Interviewer: Our nanobody covers a surface of strands and loops on a bacterial DUF5666 domain-containing protein. Both chains are numbered sequentially, without antibody numbering.

Target: MAQFRATVVSFDAGTWRATLRFDGSAPQAVSGVRTARNIPSAEMTSGRKVLVDTGDHGNADDMVVFGVWS

Starting binder: QVQLVETGGGLVQAGGSLRLSCAASGNIPSIRIMGWFRQAPGKQRELVAAINSGGGTTYADSVKGRFTISRDNTKGSVYLQMNSLKPEDTAVYYCAAFVRESEDKYMAYWGRGTQVTVSS

Folding the sequences together gives this model.
């Protein structure tokens, strides 16, 4: 699976979790994705491109948004 | 800490090929994603391709089918094979490594960049 690049749909600063749409895959947004605490909440706006650490752990509970680029 | 060194840039005719290399040093085991980004003058830096620790890849739509990212399984080296190059691929190409420093803290490290120029 190559889905670790995503676009922010929304961000909940109360829970520090994001709703994401993963690029190049099924169209439904994935909610409840943990977000690295060192990312300022102001950067987690709708439409921002992010990277997700989904690598060798292999399950959804291990997903973490860790980077915002551009 | 991770340091990154890019090589392989240069001038090439449209339709030609180049292969970029990126060598990482430092805390290699903590690298979660490596990738290539590019920036043309007056434009925002954009993702070109990335590869994660499990071997999964992603590509920008504009390069899919023409560019291939790969990694050396025993090193922190990543490569970008660029085929069918077009003038719009002209940019400075940056290698990046995204490193997990703690459970909730991730850092990006960037190389200095290598110029790719595609003439028509």
């Amino acid at each position: 699976m190559a889905q670790f690049r995503a676009t922010v749909v929304s961000f909940d600063a109360g829970t520090w979790r994001a709703t994401l749409r993963f690029d190049g895959s099924a169209p439904q947004a994935v909610s409840g994705v943990r977000t690295a605490r060192n990312i300022p909440s102001a950067e987690m706006t709708s439409g921002r491109k992010v990277l997700v650490d989904t690598g060798d752990h292999g399950n959804a509970d291990d997903m973490v948004v860790f980077g915002v680029w551009s | 800490q991770v340091q990154l060194v890019e090589t392989g840039g240069g001038l090439v005719q449209a339709g030609g090929s180049l292969r970029l290399s990126c060598a990482a040093s430092g805390n290699i085991p903590s690298i979660r994603i490596m990738g290539w980004f590019r920036q043309a003058p007056g434009k925002q830096r954009e993702l070109v391709a990335a590869i994660n620790s499990g071997g999964g890849t992603t590509y920008a739509d504009s390069v899919k089918g023409r560019f291939t990212i790969s990694r050396d399984n025993t090193k922190g080296s990543v490569y970008l094979q660029m085929n069918s190059l077009k003038p719009e691929d002209t940019a400075v190409y940056y290698c990046a490594a995204f490193v997990r420093e703690s459970e909730d803290k991730y850092m990006a490290y960037w190389g200095r960049g290598t110029q790719v120029t595609v003439s028509s």

What does that surface offer?

Designer: A hydrophobic patch of F4, L51, V64 and F66, the acidic D53, and arginines including R5, R34 and R37. All structures here are computed, and every binding effect is a prediction, not a measurement.

Interviewer: Each candidate is compared with the parent, our best design so far. The first has I51W, N52F and T58Y in CDR2. I51 grazes target F4, while N52 and T58 rest against it, T58 also reaching R5. Does predicted binding rise?

Designer: No, it falls, and no reliable pose emerges. Three aromatics may crowd target F4.

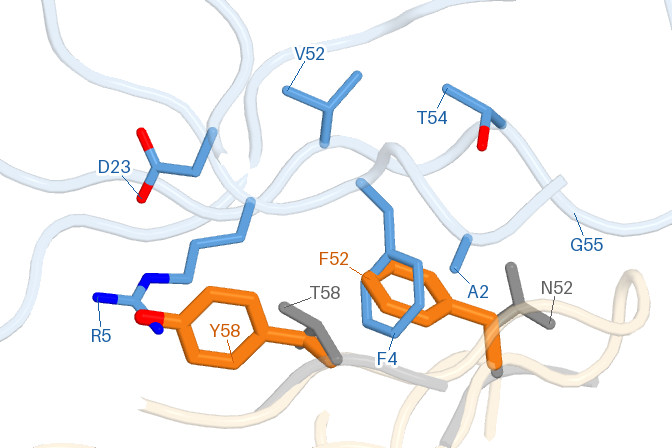
T58Y and N52F overlaid on the parent's pose near target F4 and R5, with old side chains gray, new ones orange and target residues blue. The close-ups each come from a single predicted structure, whose polar contacts are dashed; the text counts only contacts that most of the models share.

Interviewer: Do S53F and Y106G weaken or strengthen it? Binder S53 has no stable contact, but Y106 in CDR3 touches target A36, N38, D53, V64 and F66.

Designer: Neither; predicted binding is steady. F53 finds no partner, and G106 pairs its backbone with target R37. New packing elsewhere may offset the missing ring.

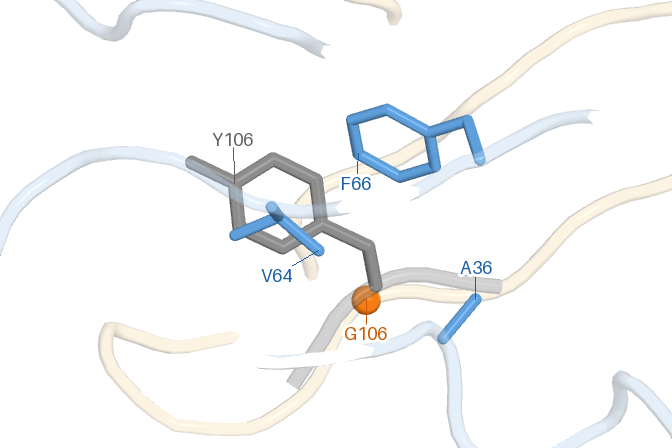
Y106G near target A36, V64 and F66, with the parent overlaid on the new pose.

Interviewer: T57 brushes target A2 and F4, and K105 and M107 brush target N38. Do T57I, K105L and M107S leave binding intact?

Designer: Yes, essentially untouched in the model. L105 settles against target N38, I57 stays marginal and S107 loses contact. Trading such light contacts probably changes little.

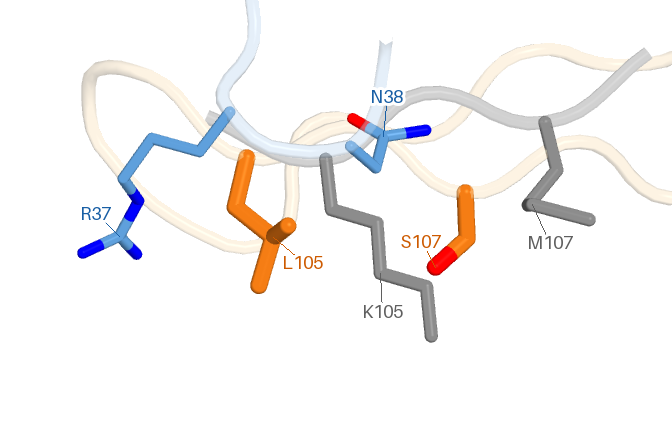
K105L and M107S beside target R37 and N38.

Interviewer: Which way does affinity move with N52D, Y59F and D104S? N52 meets target F4, Y59's backbone bonds to target R5, and D104 salt-bridges target R34 and contacts R37.

Designer: Downward, by prediction, with no dependable pose. A new charge beside target F4 might be costly, but no substitution is isolated.

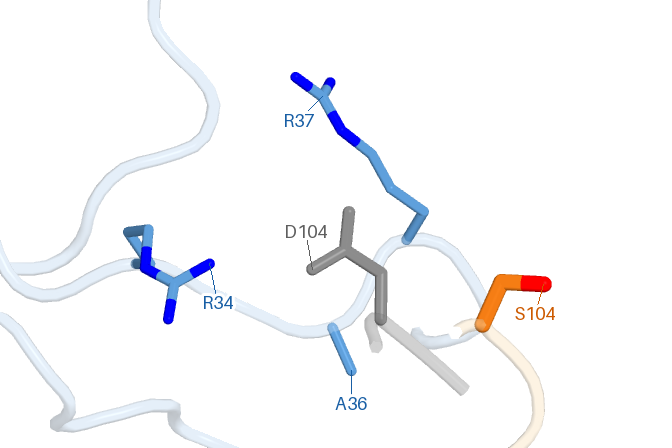
D104S overlaid on the parent's pose near target R34, A36 and R37.

Interviewer: Tell me whether I51G, G56R and Y106T affect binding. I51 and G56 skim target F4, and Y106 lies on the hydrophobic patch.

Designer: They don't appear to in the model. R56 leans on target F4, while T106 still covers target A36 and F66 and hydrogen-bonds to F66's backbone. This parent seems to tolerate a smaller residue at 106.

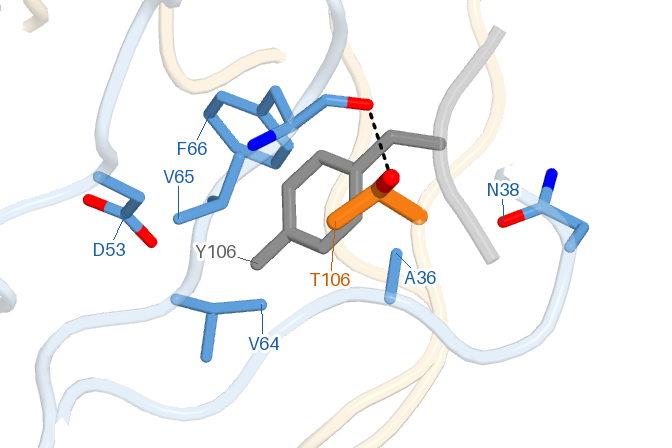
Y106T among target A36, N38, V64 and F66.

Interviewer: I33 in CDR1 sits on target F4 and F66, and M107 skims target N38. Does binding rise after I33F and M107T?

Designer: No, the prediction stays flat. F33 adds target D53, but binder A50 and N52 leave target F4, so gains and losses may cancel. T107 has no lasting contact.

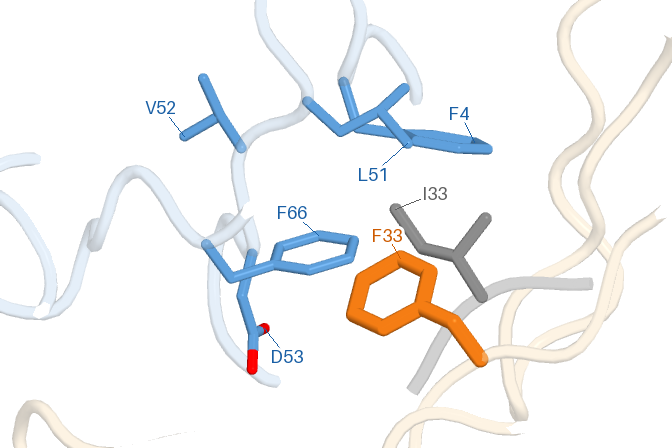
I33F beside target F4, D53 and F66.

Interviewer: R32 salt-bridges target D53, F98 lies against target L51 and F66, and D104 holds target R34 and R37. Do R32Y, F98Y and D104P weaken or strengthen binding?

Designer: They weaken predicted binding greatly, leaving no trustworthy pose. Both charged residues go, and proline cannot donate a backbone hydrogen bond, so several causes are plausible.

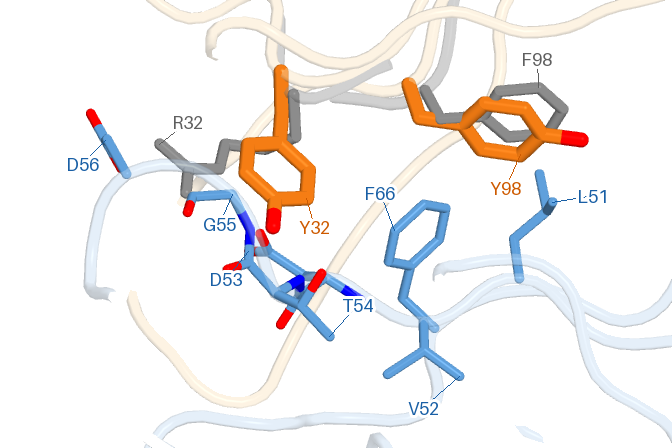
R32Y and F98Y overlaid on the parent's pose near target L51, D53 and F66.

Interviewer: Do T57I and D104N leave binding intact? T57 is peripheral to target F4, and D104 pairs with target R34.

Designer: Yes, predicted binding holds. N104 only grazes target R34, but binder Y106 now hydrogen-bonds to that arginine, perhaps compensating.

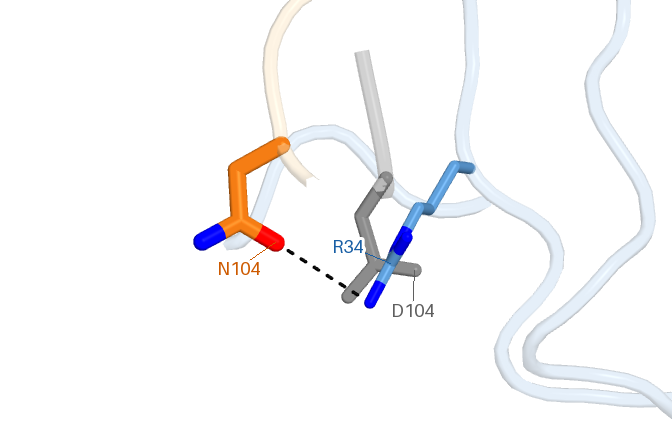
D104N beside target R34, with the parent overlaid on the new pose.

Interviewer: Where does affinity go with D104N and Y106F? Besides that salt bridge, this removes the hydroxyl from Y106, which hydrogen-bonds to target D53.

Designer: Nowhere; the prediction stays put. N104 hydrogen-bonds to target R34 and R37, and F106 still covers target V64 and F66. Neither charge nor hydroxyl looks essential in this parent.

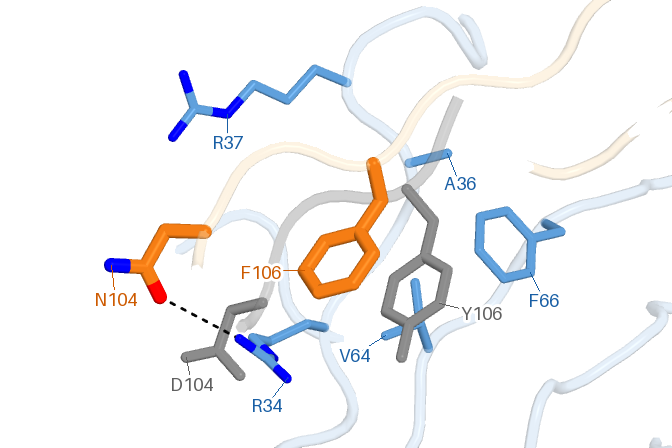
Y106F and D104N near target R34, R37, V64 and F66, with the parent overlaid on the new pose.

Interviewer: Do F98L and A108V in CDR3 affect binding? F98 rests on target L51 and F66, while A108 has no regular partner.

Designer: They seem to: predicted binding improves, and this becomes the parent. The pose shifts, with L98 against target D53, V64 and F66. V108 meets F66 too, and its backbone bonds to target N38. Together, two aliphatic side chains may fit around F66 better.

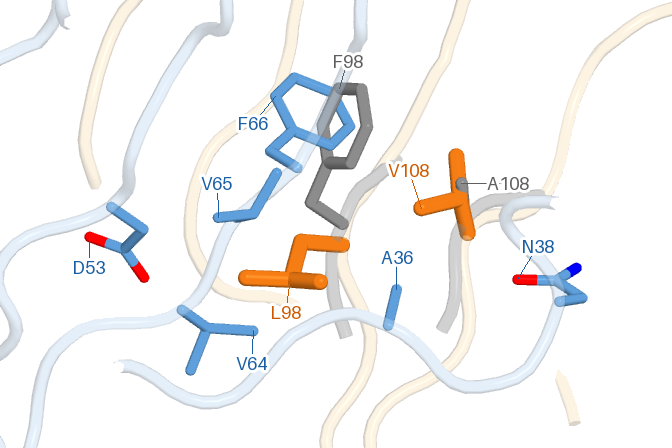
F98L and A108V near target N38, V64 and F66, with the previous parent overlaid on the new pose.

Interviewer: Now R32 pairs with target D53, I33 touches target F4, L51, D53 and F66, and A97 grazes F66. Does binding rise after R32H, I33H and A97M?

Designer: No, it is predicted to fall. H33 hydrogen-bonds to target D53, but H32 and M97 make no stable contact. The lost salt bridge and a more polar residue on the patch are likely costs.

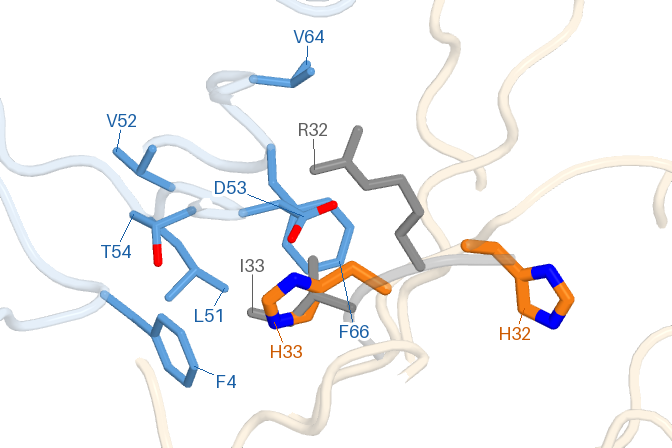
I33H and R32H near target D53 and F66.

Interviewer: Do I33V, K105E and M107F weaken or strengthen it? I33 spans the patch, K105 grazes target R37, and M107 lies against target R37 and N38.

Designer: They strengthen predicted binding greatly, giving a new parent. V33 keeps target D53 and F66, E105 packs against target R37, and F107 covers R37 and N38. An acid and an aromatic ring both plausibly suit arginine, though the three substitutions share the credit.

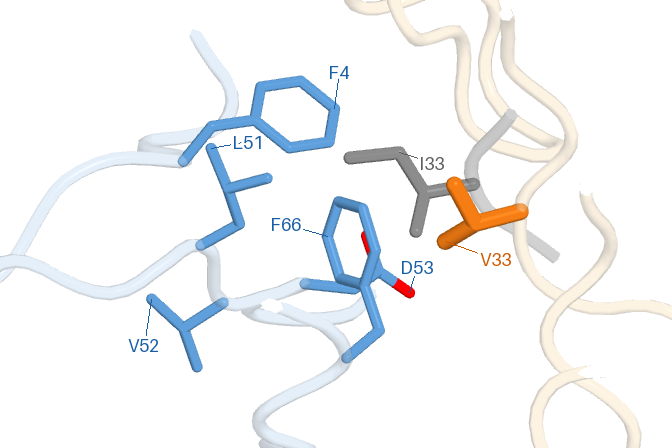
I33V near target F4, D53 and F66.

Interviewer: Do Y106T and F107Y leave binding intact? Y106 now touches target R34, V64 and the R37 backbone, and F107 covers target R37 and N38.

Designer: No, they badly impair predicted binding. Y107 keeps its partners, but T106 leaves target R34, and binder R100 sits near that like charge. Y106T was tolerated earlier, so either this parent depends more on the ring or the hydroxyl at 107 hurts.

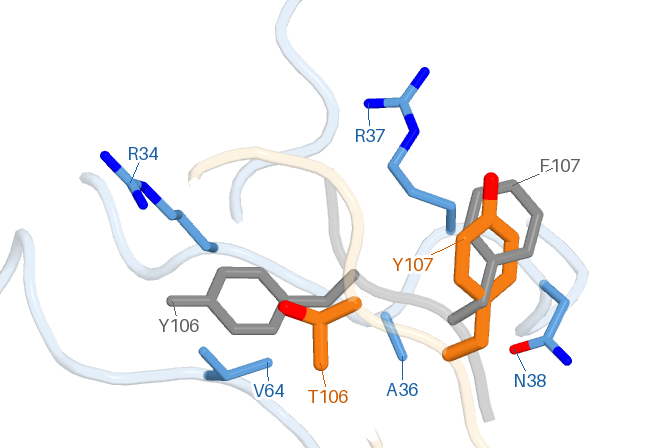
Y106T and F107Y near target R34, R37, N38 and V64.

Interviewer: Which way does affinity move with V33N, N52H and V108N? Both valines touch target F66, and N52 meets target F4 and hydrogen-bonds to D53.

Designer: Sharply downward in the model. The pose shifts, and H52 trades its partners for target A2. Both new asparagines form hydrogen bonds, which probably don't repay placing polar groups against target F66.

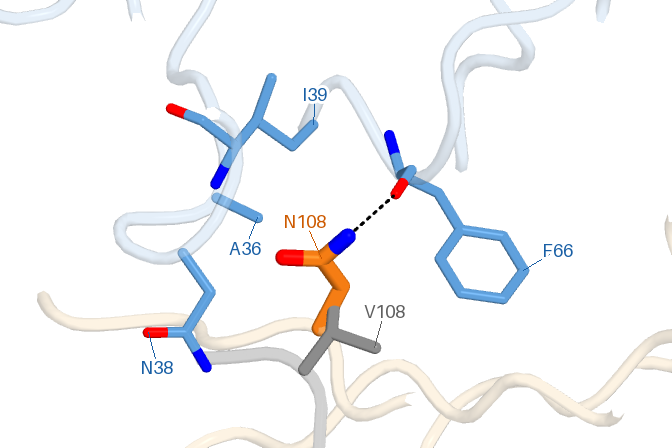
V108N among target A36, N38, I39 and F66.

Interviewer: Do Y59W and L98W affect binding? Y59's backbone bonds to target R5, and L98 sits on target V64 and F66.

Designer: They seem to: predicted binding weakens greatly. W59 keeps its bond, but W98 swaps target V64 for L51. The pose moves, and binder R32 loses its hydrogen bonds to the target backbone. Bulk at 98 is the likelier cause.

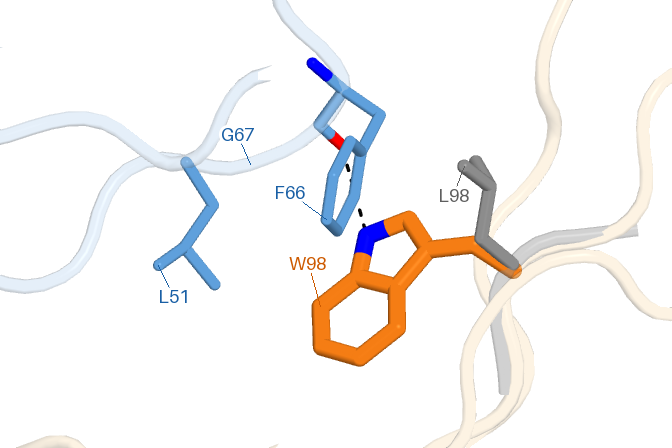
L98W near target L51, F66 and G67, with the parent overlaid on the new pose.

Interviewer: E103 brushes target R34, F107 covers target R37 and N38, and V108 touches target N38 and F66. Does binding rise after E103S, F107L and V108L?

Designer: No, the prediction falls. S103 and L107 keep the same partners, but L108 loses target F66, suggesting that valine's shape fits better there.

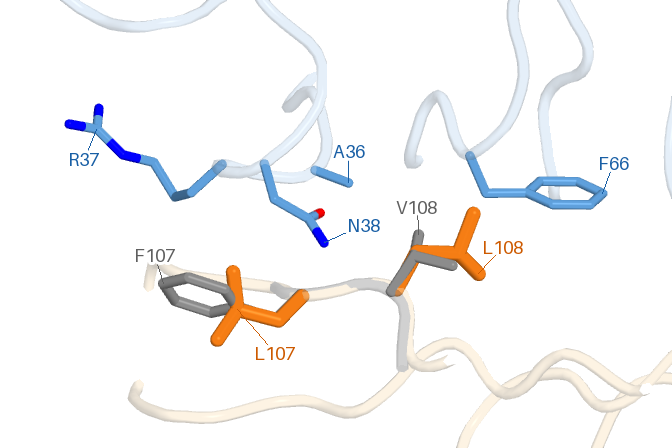
V108L and F107L near target R37, N38 and F66.

Interviewer: Do N52T, T58W and V108L weaken or strengthen it? N52 and T58 meet target F4, N52 also bonds to target D53, and V108 touches target F66.

Designer: They weaken it greatly, by prediction. W58 adds target R5 and L51, but binder Y59 loses its bond to R5. T52 gives up target D53, and L108 again misses F66. Those losses probably outweigh the extra packing.

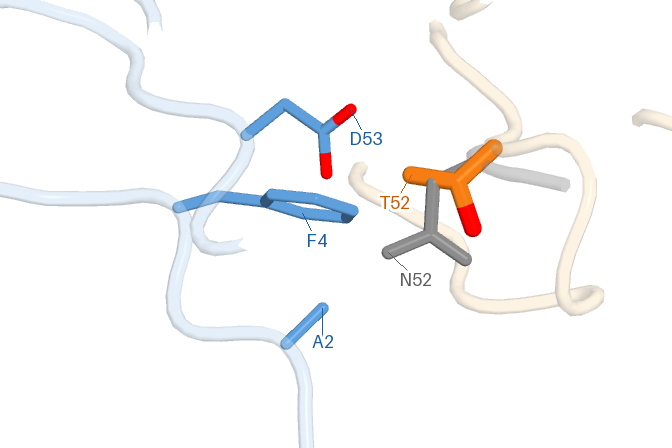
N52T near target A2, F4 and D53.

Interviewer: Do D104H and F107L leave binding intact? D104 now salt-bridges both target R17 and R34, and F107 lies over target R37 and N38.

Designer: No, predicted binding suffers heavily. L107 keeps its partners, while H104 only skims target R34. With two arginines engaged, the acid may matter more than it did originally, though losing the ring could contribute.

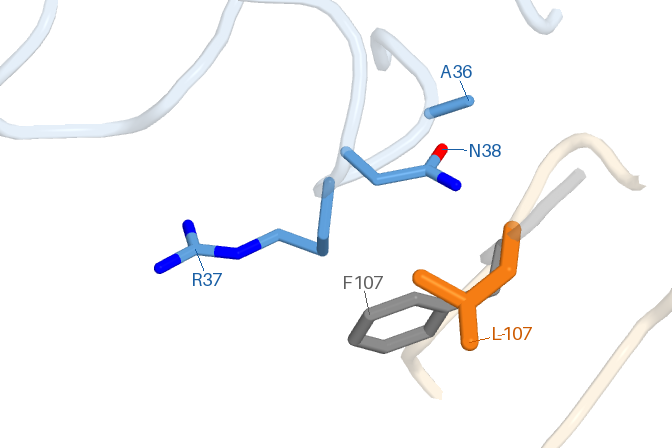
F107L beside target A36, R37 and N38.

Interviewer: Where does affinity go with T58V and D104G? T58 rests on target F4, and D104 holds those two arginines.

Designer: Downward in the model. V58 keeps target F4 and adds R5, but G104 loses both salt bridges, which is the likelier cost.

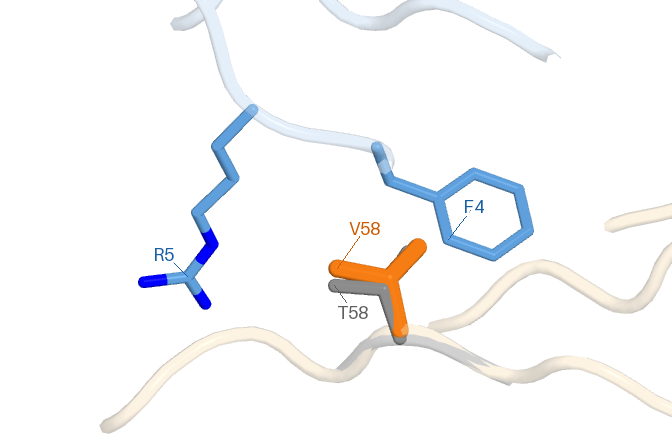
T58V beside target F4 and R5.

Interviewer: Which design is best overall?

Designer: The one carrying I33V, F98L, K105E, M107F and A108V. It has a confidently modelled interface and is predicted to bind far better than the start.

Final binder: QVQLVETGGGLVQAGGSLRLSCAASGNIPSIRVMGWFRQAPGKQRELVAAINSGGGTTYADSVKGRFTISRDNTKGSVYLQMNSLKPEDTAVYYCAALVRESEDEYFVYWGRGTQVTVSS

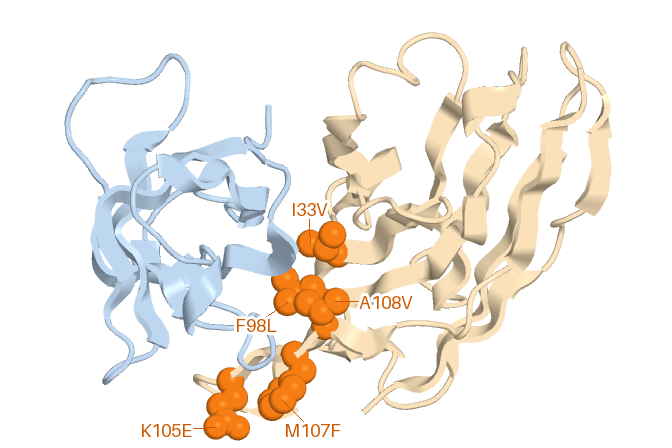
The final complex, target pale blue and binder pale orange, with side chains that differ from the start as orange spheres.

Interviewer: So what does this target want from a binder?

Designer: The predictions favor compact aliphatic side chains around target F66, supplied by binder V33, L98 and V108. Target D53 suits binder R32 and N52, and target F4 suits the modest side chains of binder N52 and T58. The target's arginines favor acids and rings: binder D104 for R17 and R34, Y106 against R34, and E105 and F107 at R37. Backbone hydrogen bonds to target R5, R37 and N38 complete the interface.

They disfavor tryptophan at binder 58 or 98, polar residues at 33 and 108, leucine at 107 or 108, replacing R32 or N52, and removing the acid at 104 once it bridges two arginines. Because substitutions always come in groups, each preference is an inference.